# Side-chain replacements in a nanobody against a bacterial DUF5615 domain-containing protein

Target sequence: MKFLADENVPLPSAVLLRHLGWNVRHIAEDCPSEKDSAVMKIARDEERILITFDRDYGELIFKRMLPSPAGIIYLRFEPYYPSEAGEIIAGLIETGKINFMGKFTVIRNDGHIRQRPLPV

Starting nanobody, numbered sequentially like the target: QVQLQESGGGLVQAGGSLRLSCAASGRTKLILTMGWFRQAPGTEREFVAAIDAIFDNAYYADSVKGRFTISIDKAKNTVYLQMNSLKPEDTAVYYCAARRLTDYYGTFDYWGQGTQVTVSS

Predicted complex (target, then binder):
């Protein structure tokens, strides 16, 4: 699994995921201030699961029908600290109960997770 | 399973200091982060501070920055909260919390029973 962290994901979360052994690219390190559509194109072209706090990616995929990346993780909460998003994602992967590939996944910090298949 | 035991709470006058301790026991391997939350009567539980066990980065709520210091003794699996310049609004039950890599039940997986801190004016 490869990930692309959107600019709104704190860098310490990407650093944590890399430390735990995952391939993570962060938009702010390479391409600061990119548009959502450009970010999604990078995720698609590199076959990465996009991580974001931005609600608008759902519209780009399901209403505007832009080509899907390998997956989308939409974080629907306000983190207490910068590495928290990385900790939550790492924990979900390690449980083995959640597959992010091919899915639009909505994560809330109260334990609720919703998944919807991405368009082919 | 992880058990968390808080200690060090009590009554203190405004401007005073207290040091809280939280010892983790049980399955403490792969603890990613330990932290402190607090809850006053009739309010929601609020974040106070956290420290990650990998990089030792400490994080604080704005209301306690510059007054509180979190630290960790990894050999003892114990986190500390040094609370200086205490104010009456710091009065609450303080809960220790931990997140392990392999567990996910929301923001934090394991919680202590709490220790009361009362700051008199």
């Amino acid at each position: 699994m490869k990930f692309l962290a959107d600019e709104n994901v704190p860098l310490p979360s990407a650093v944590l995921l890399r430390h735990l052994g995952w391939n993570v690219r962060h938009i702010a390190e390479d391409c600061p201030s990119e548009k959502d559509s450009a970010v999604m194109k990078i995720a698609r072209d590199e076959e990465r699961i996009l991580i974001t706090f931005d609600r608008d990616y759902g519209e780009l995929i399901f209403k505007r029908m832009l080509p899907s990346p390998a997956g989308i993780i939409y974080l629907r909460f306000e983190p207490y600290y910068p590495s928290e998003a990385g900790e939550i994602i790492a924990g979900l992967i390690e449980t083995g109960k959640i597959n992010f590939m091919g899915k639009f996944t909505v994560i809330r910090n109260d334990g609720h997770i919703r998944q919807r298949p991405l368009p082919v | 399973q992880v058990q968390l035991q808080e200690s060090g709470g009590g009554l203190v006058q405004a401007g005073g200091s207290l040091r809280l301790s939280c010892a983790a026991s049980g399955r403490t391997k792969l603890i990613l982060t330990m932290g402190w939350f607090r809850q006053a009567p009739g309010t929601e539980r609020e974040f106070v501070a956290a420290i990650d066990a990998i990089f030792d980065n400490a994080y604080y709520a704005d209301s306690v920055k510059g007054r509180f210091t979190i630290s960790i003794d990894k050999a003892k699996n114990t986190v500390y909260l040094q609370m200086n310049s205490l104010k009456p609004e710091d009065t609450a039950v303080y809960y220790c919390a931990a997140r392990r890599l392999t567990d996910y039940y929301g923001t934090f997986d394991y919680w202590g029973q709490g220790t009361q801190v009362t700051v008199s004016s």

All structures and outcomes here are computed predictions, and none has been measured in a laboratory.

## L32I, T33A, L101P and G106S

The variant with L32I, T33A, L101P and G106S scores below the starting nanobody, which remains the baseline. In CDR1, I32 still packs against target E87, but A33 gives up threonine's hydrogen bond to it. In CDR3, P101 shifts from target A90 to G91 while keeping E94. S106 settles against target I88 and L92, as binder Y104 loses both, along with its hydrogen bond to the target R108 backbone. Displacing this tyrosine may be the cost, although no replacement is isolated.

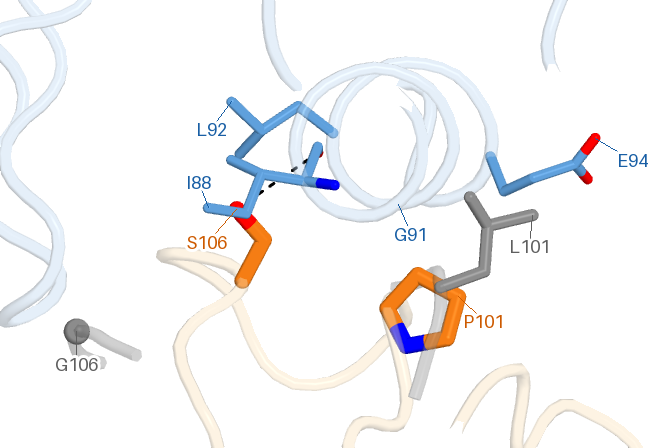
G106S and L101P near target I88, G91, L92 and E94, with the old binder overlaid on the new pose (old side chains gray, new orange, target blue). Only one of the repeated predictions is pictured each time, with dashes for its possible hydrogen bonds; a bond that most other predictions lack is treated as absent in the text.

## T33A and Y105R

Pairing T33A with Y105R gives a predicted gain, and this variant becomes the baseline. Alanine again gives up the packing on target Y81 and the hydrogen bond to E87. R105 only grazes target G111, where tyrosine had no steady contact. Binder T107 gains a hydrogen bond to the target N109 backbone, while binder R99 loses its salt bridge to E84. Neither replacement can take sole credit, but the threonine's contacts appear dispensable.

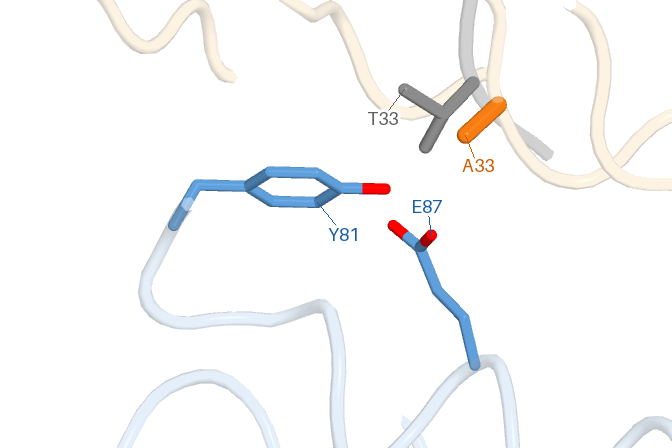
T33A beside target Y81 and E87.

## D103E

D103E scores above the baseline and is carried forward. Glutamate keeps the negative charge and reaches one methylene farther, brushing target L92 as well as G91 and T95. These contacts are too light to explain much. However, neighboring binder Y104 now packs against target strand residue I107, so the benefit may come from better seating of CDR3.

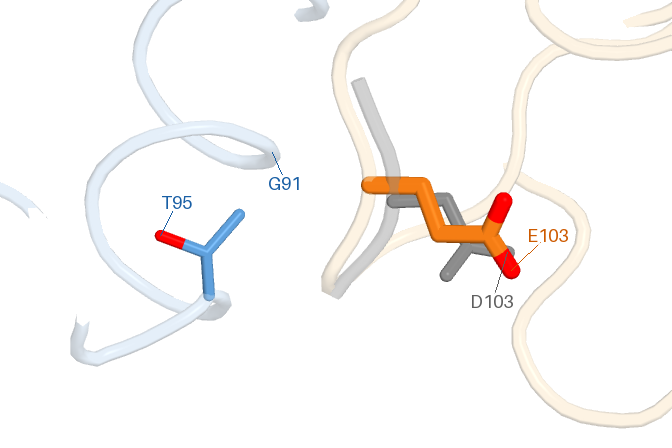
D103E near target G91 and T95.

## A33T and E103D

Reverting with A33T and E103D brings a predicted loss, so A33 and E103 stay. T33 recovers its contacts with target Y81 and E87, and binder R99 again pairs with E84. Meanwhile, binder Y104 loses target I107, T102 loses E94, and Y59 loses S83. The restored polar bonds do not rescue this variant, perhaps because such bonds must repay the cost of shedding water.

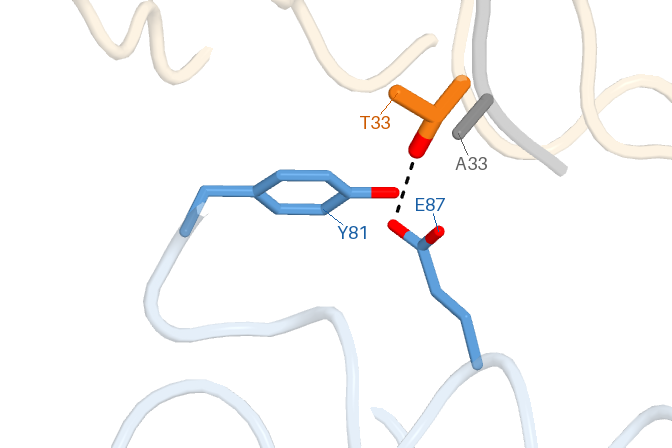
A33T beside target Y81 and E87.

## L101H and Y104S

With L101H and Y104S, the variant scores far below the baseline. H101 keeps target E94 but loses A90. Binder Y104 had packed against target I88, L92, I107, G111 and I113 and hydrogen-bonded to the R108 backbone, whereas serine merely skims L92. Vacating this largely hydrophobic site between helix and strands is the likely main cost, though histidine may contribute.

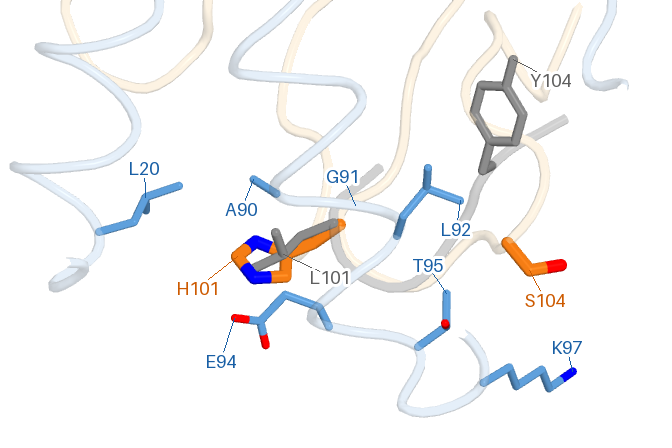
Y104S and L101H near target A90, G91, L92 and E94.

## A33L

A33L alone produces a large predicted loss, and the baseline stands. Alanine lay just within reach of target Y81 and E87, but with leucine no reliable binding arrangement emerges. Since both alanine and threonine can be accommodated, the space is probably too tight for a larger side chain.

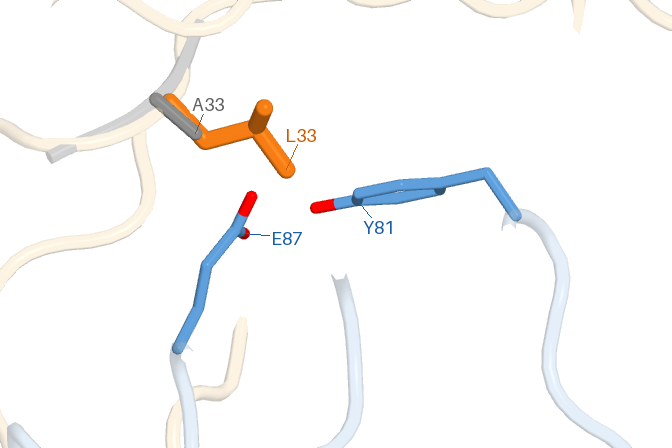
A33L near target Y81 and E87, with the variant overlaid on the earlier pose.

## Y59I and G106L

The combination of Y59I and G106L scores far below the baseline and is dropped. The resulting complex is too uncertain to show contacts. In CDR2, Y59 had lain against target Y81, P82 and S83, a surface that branched isoleucine may cover less well than a flat ring. Binder G106 had sat near target N109 to G111, where leucine could crowd the interface or restrict the loop. Either could be responsible.

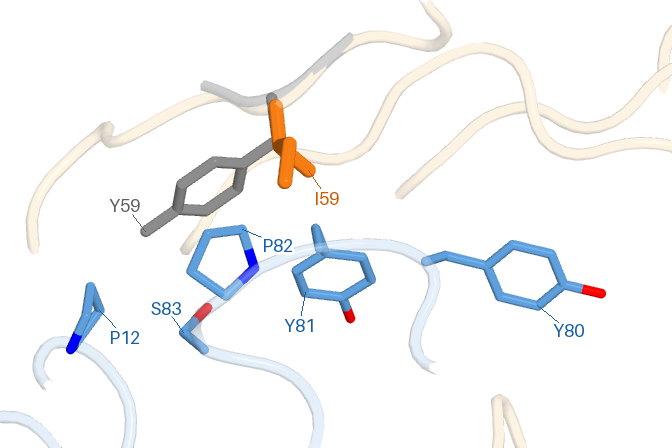
Y59I near target Y80, Y81, P82 and S83, with the variant overlaid on the earlier pose.

## D52G, F55P, L101F and R105K

Together, D52G, F55P, L101F and R105K give a large predicted loss and are not kept. F101 preserves leucine's packing on target A90 and E94, and positions 52 and 105 remain marginal contacts. The clearest change is in CDR2, where F55 had covered target helix residues V15, L16 and H19 and proline only grazes L16. Losing that cover is a plausible cause, although binder T102 also loses target E94 and T107 loses a hydrogen bond to N109.

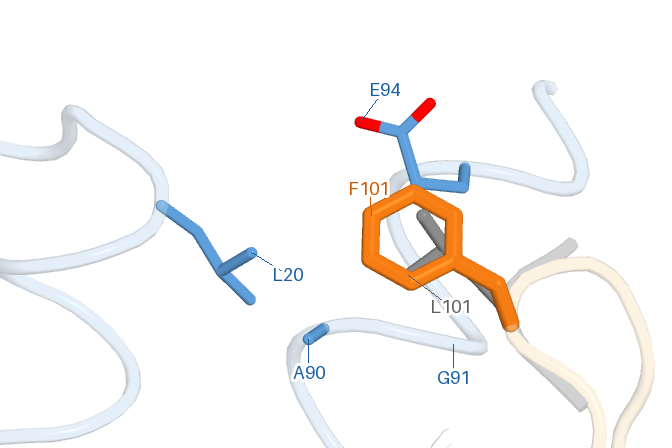
L101F near target L20, A90, G91 and E94.

## D52E, F55P, E103Q and Y104I

The variant carrying D52E, F55P, E103Q and Y104I falls far below the baseline, which is unchanged. No dependable complex is predicted, so contacts cannot identify the cause. The replacements lengthen one peripheral acid, neutralize another, and remove the aromatic rings that covered the target's V15 and I88 patches. Losing both rings seems a likely burden.

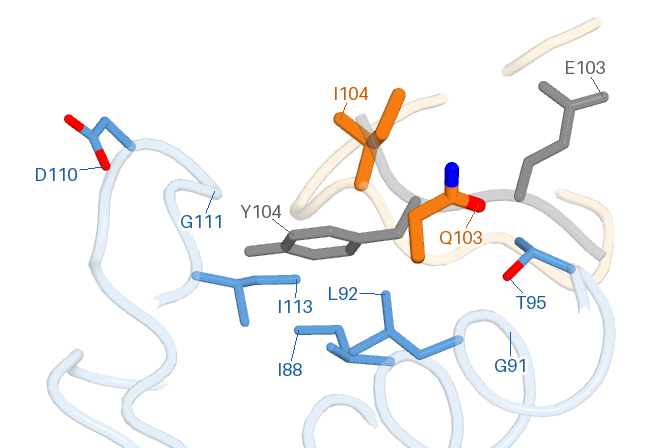
Y104I and E103Q near target I88, G91, L92, T95 and I113.

## Y104W

Y104W scores below the baseline, so tyrosine stays. Tryptophan still packs against target L92, G111 and I113, but loses I88, I107 and the hydrogen bond to the R108 backbone. Binder T107 also loses a hydrogen bond to target N109. This single replacement suggests that aromatic bulk is insufficient: the site seems to suit tyrosine's narrower ring and terminal hydroxyl.

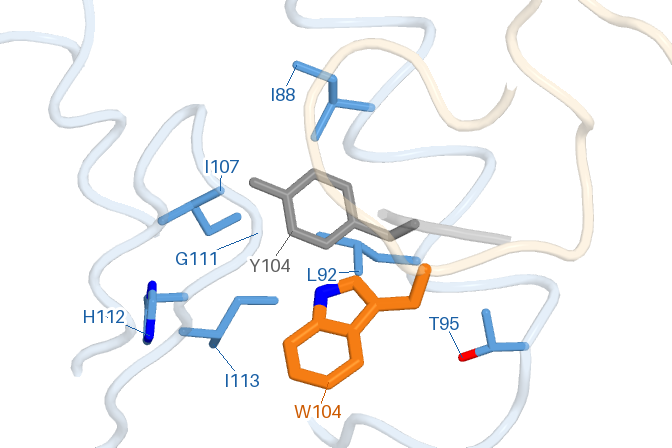
Y104W among target I88, L92, I107, G111 and I113.

## E103R, R105Y, T107D and F108W

Introducing E103R, R105Y, T107D and F108W causes a large predicted loss, and the variant is set aside. Its placement on the target is unreliable. Binder T107 had packed on target Y80 and hydrogen-bonded to N109, and aspartate would bring a negative charge near target E84. Tryptophan may also crowd target Y81 where binder F108 fitted, and position 103 reverses its charge. These possibilities cannot be separated.

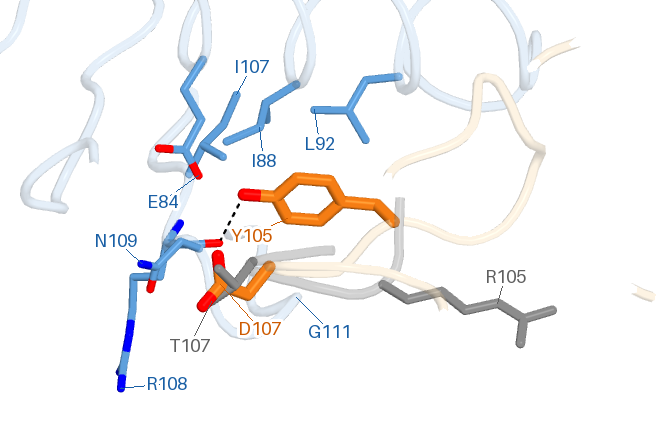
R105Y and T107D near target E84, I88, R108, N109 and G111.

## F55L and F108A

F55L with F108A scores far below the baseline, and both phenylalanines are retained. L55 keeps target V15 and H19, while binder I54 takes up the contact with L16. A108, however, no longer reaches target Y81, and farther along CDR3, L101 loses target A90 and Y104 loses I88. Binder F108 may therefore brace the loop as well as cover Y81, though F55L could share the blame.

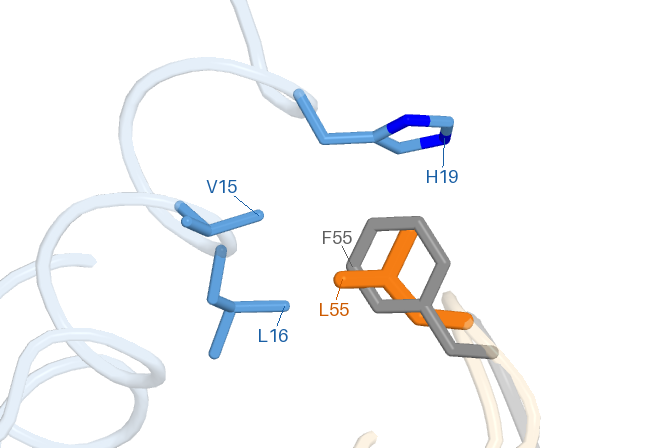
F55L beside target V15, L16 and H19.

## E103H

E103H is a large predicted loss, leaving glutamate in the baseline. The histidine variant has no well-defined complex, which the glutamate's faint contacts with target G91, L92 and T95 do not explain. Both acids are accommodated here and glutamate does better, so charge and reach may matter, perhaps through the shape of CDR3.

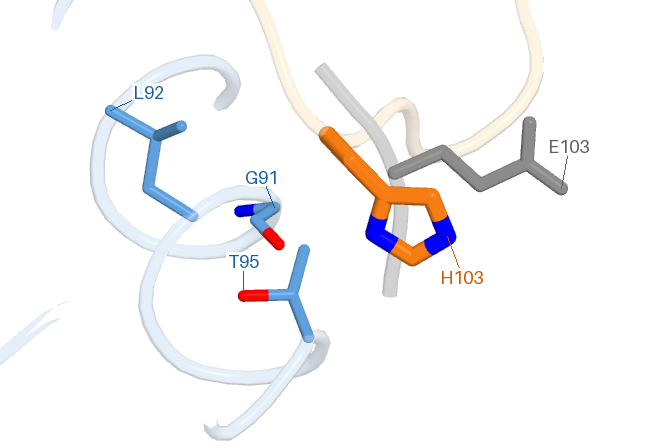
E103H near target G91, L92 and T95.

## F55M and Y104N

The variant with F55M and Y104N scores below the baseline and is not adopted. Flexible, nonpolar methionine preserves the packing on target V15, L16 and H19. N104 turns to the other helix, hydrogen-bonding to the backbone of target E87 and I88 and packing on G91, but abandons tyrosine's strand contacts. The new bonds probably compensate only partly, although methionine's effect is not isolated.

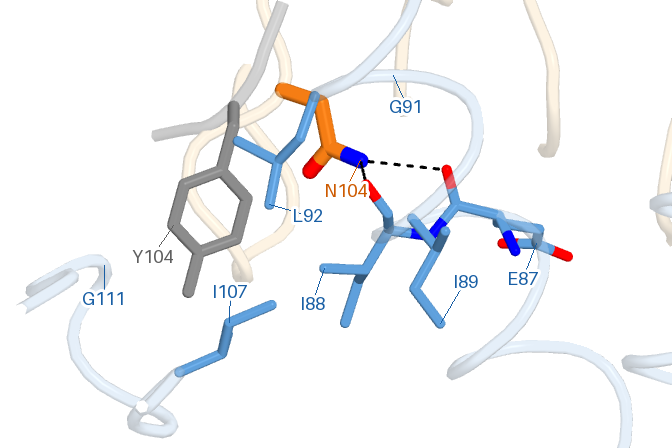
Y104N near target E87, I88, G91, L92 and I107.

## L30G, R99N, T102G and R105G

Combining L30G, R99N, T102G and R105G yields a predicted gain and a new baseline. N99 makes a neutral hydrogen bond to target E87, replacing arginine's salt bridge there and giving up its bond to Y81. G102 trades packing on target E94 for a backbone-to-backbone hydrogen bond with G91. Position 30 still has no steady contact, and 105 remains peripheral.

Binder Y104 adds a hydrogen bond to the target H112 backbone, while T107 gains packing on Y81 and a hydrogen bond to E84. Smaller side chains and glycine's conformational freedom may let CDR3 settle closer, but the gain belongs to the set as a whole.

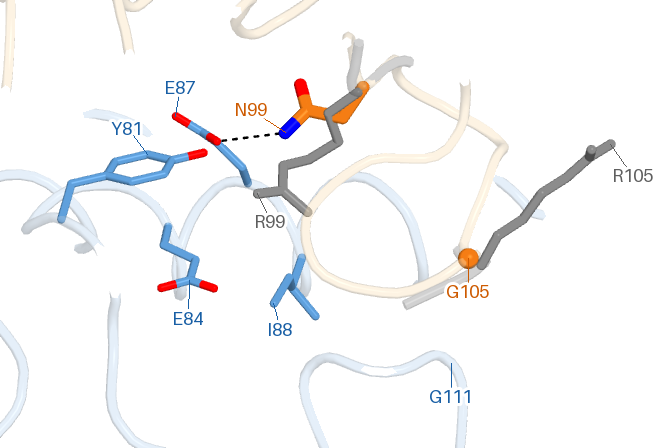
R99N and R105G near target Y81, E84, E87 and G111.

## The resulting design

The best design overall carries L30G, T33A, R99N, T102G, D103E and Y105G. It scores far above the start, and its interface is predicted with confidence.

Final sequence: QVQLQESGGGLVQAGGSLRLSCAASGRTKGILAMGWFRQAPGTEREFVAAIDAIFDNAYYADSVKGRFTISIDKAKNTVYLQMNSLKPEDTAVYYCAANRLGEYGGTFDYWGQGTQVTVSS

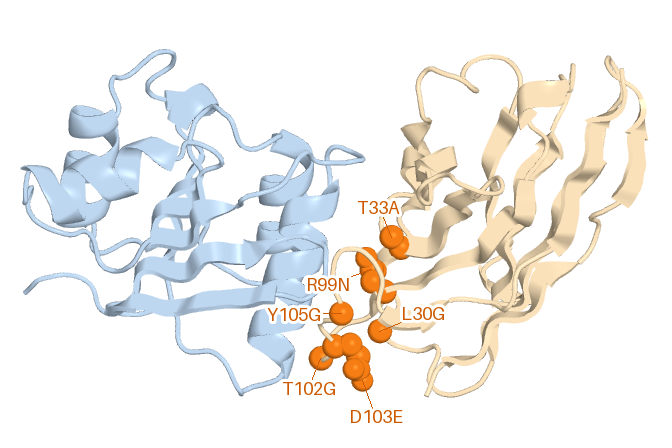
The final complex, with the target pale blue, the binder pale orange and the side chains that differ from the start as orange spheres.

## What the predictions favor against this target

The predictions favor tyrosine at binder 104, with its ring against target I88, L92 and I113 and hydrogen bonds to the R108 and H112 backbone. Binder F37, F47, Y59 and F108 provide aromatic cover for the target's Y80 to P82 loop, while nonpolar I54 and F55 cover the helix bearing V15, L16 and H19. Binder L101 rests on target A90 and E94, and the small, polar T107 links E84 and N109.

Around these contacts, the favored choices are a small residue at binder 33, glutamate at 103 and, as a group, N99 with glycines at 30, 102 and 105. Leucine at 33, histidine at 103 and tryptophan at 104 are each disfavored on their own, and every variant that replaces Y104 or G106 scores lower. The salt bridge from binder R99 to target E84 recurs in losing variants, so it appears not worth pursuing at the expense of CDR3's fit.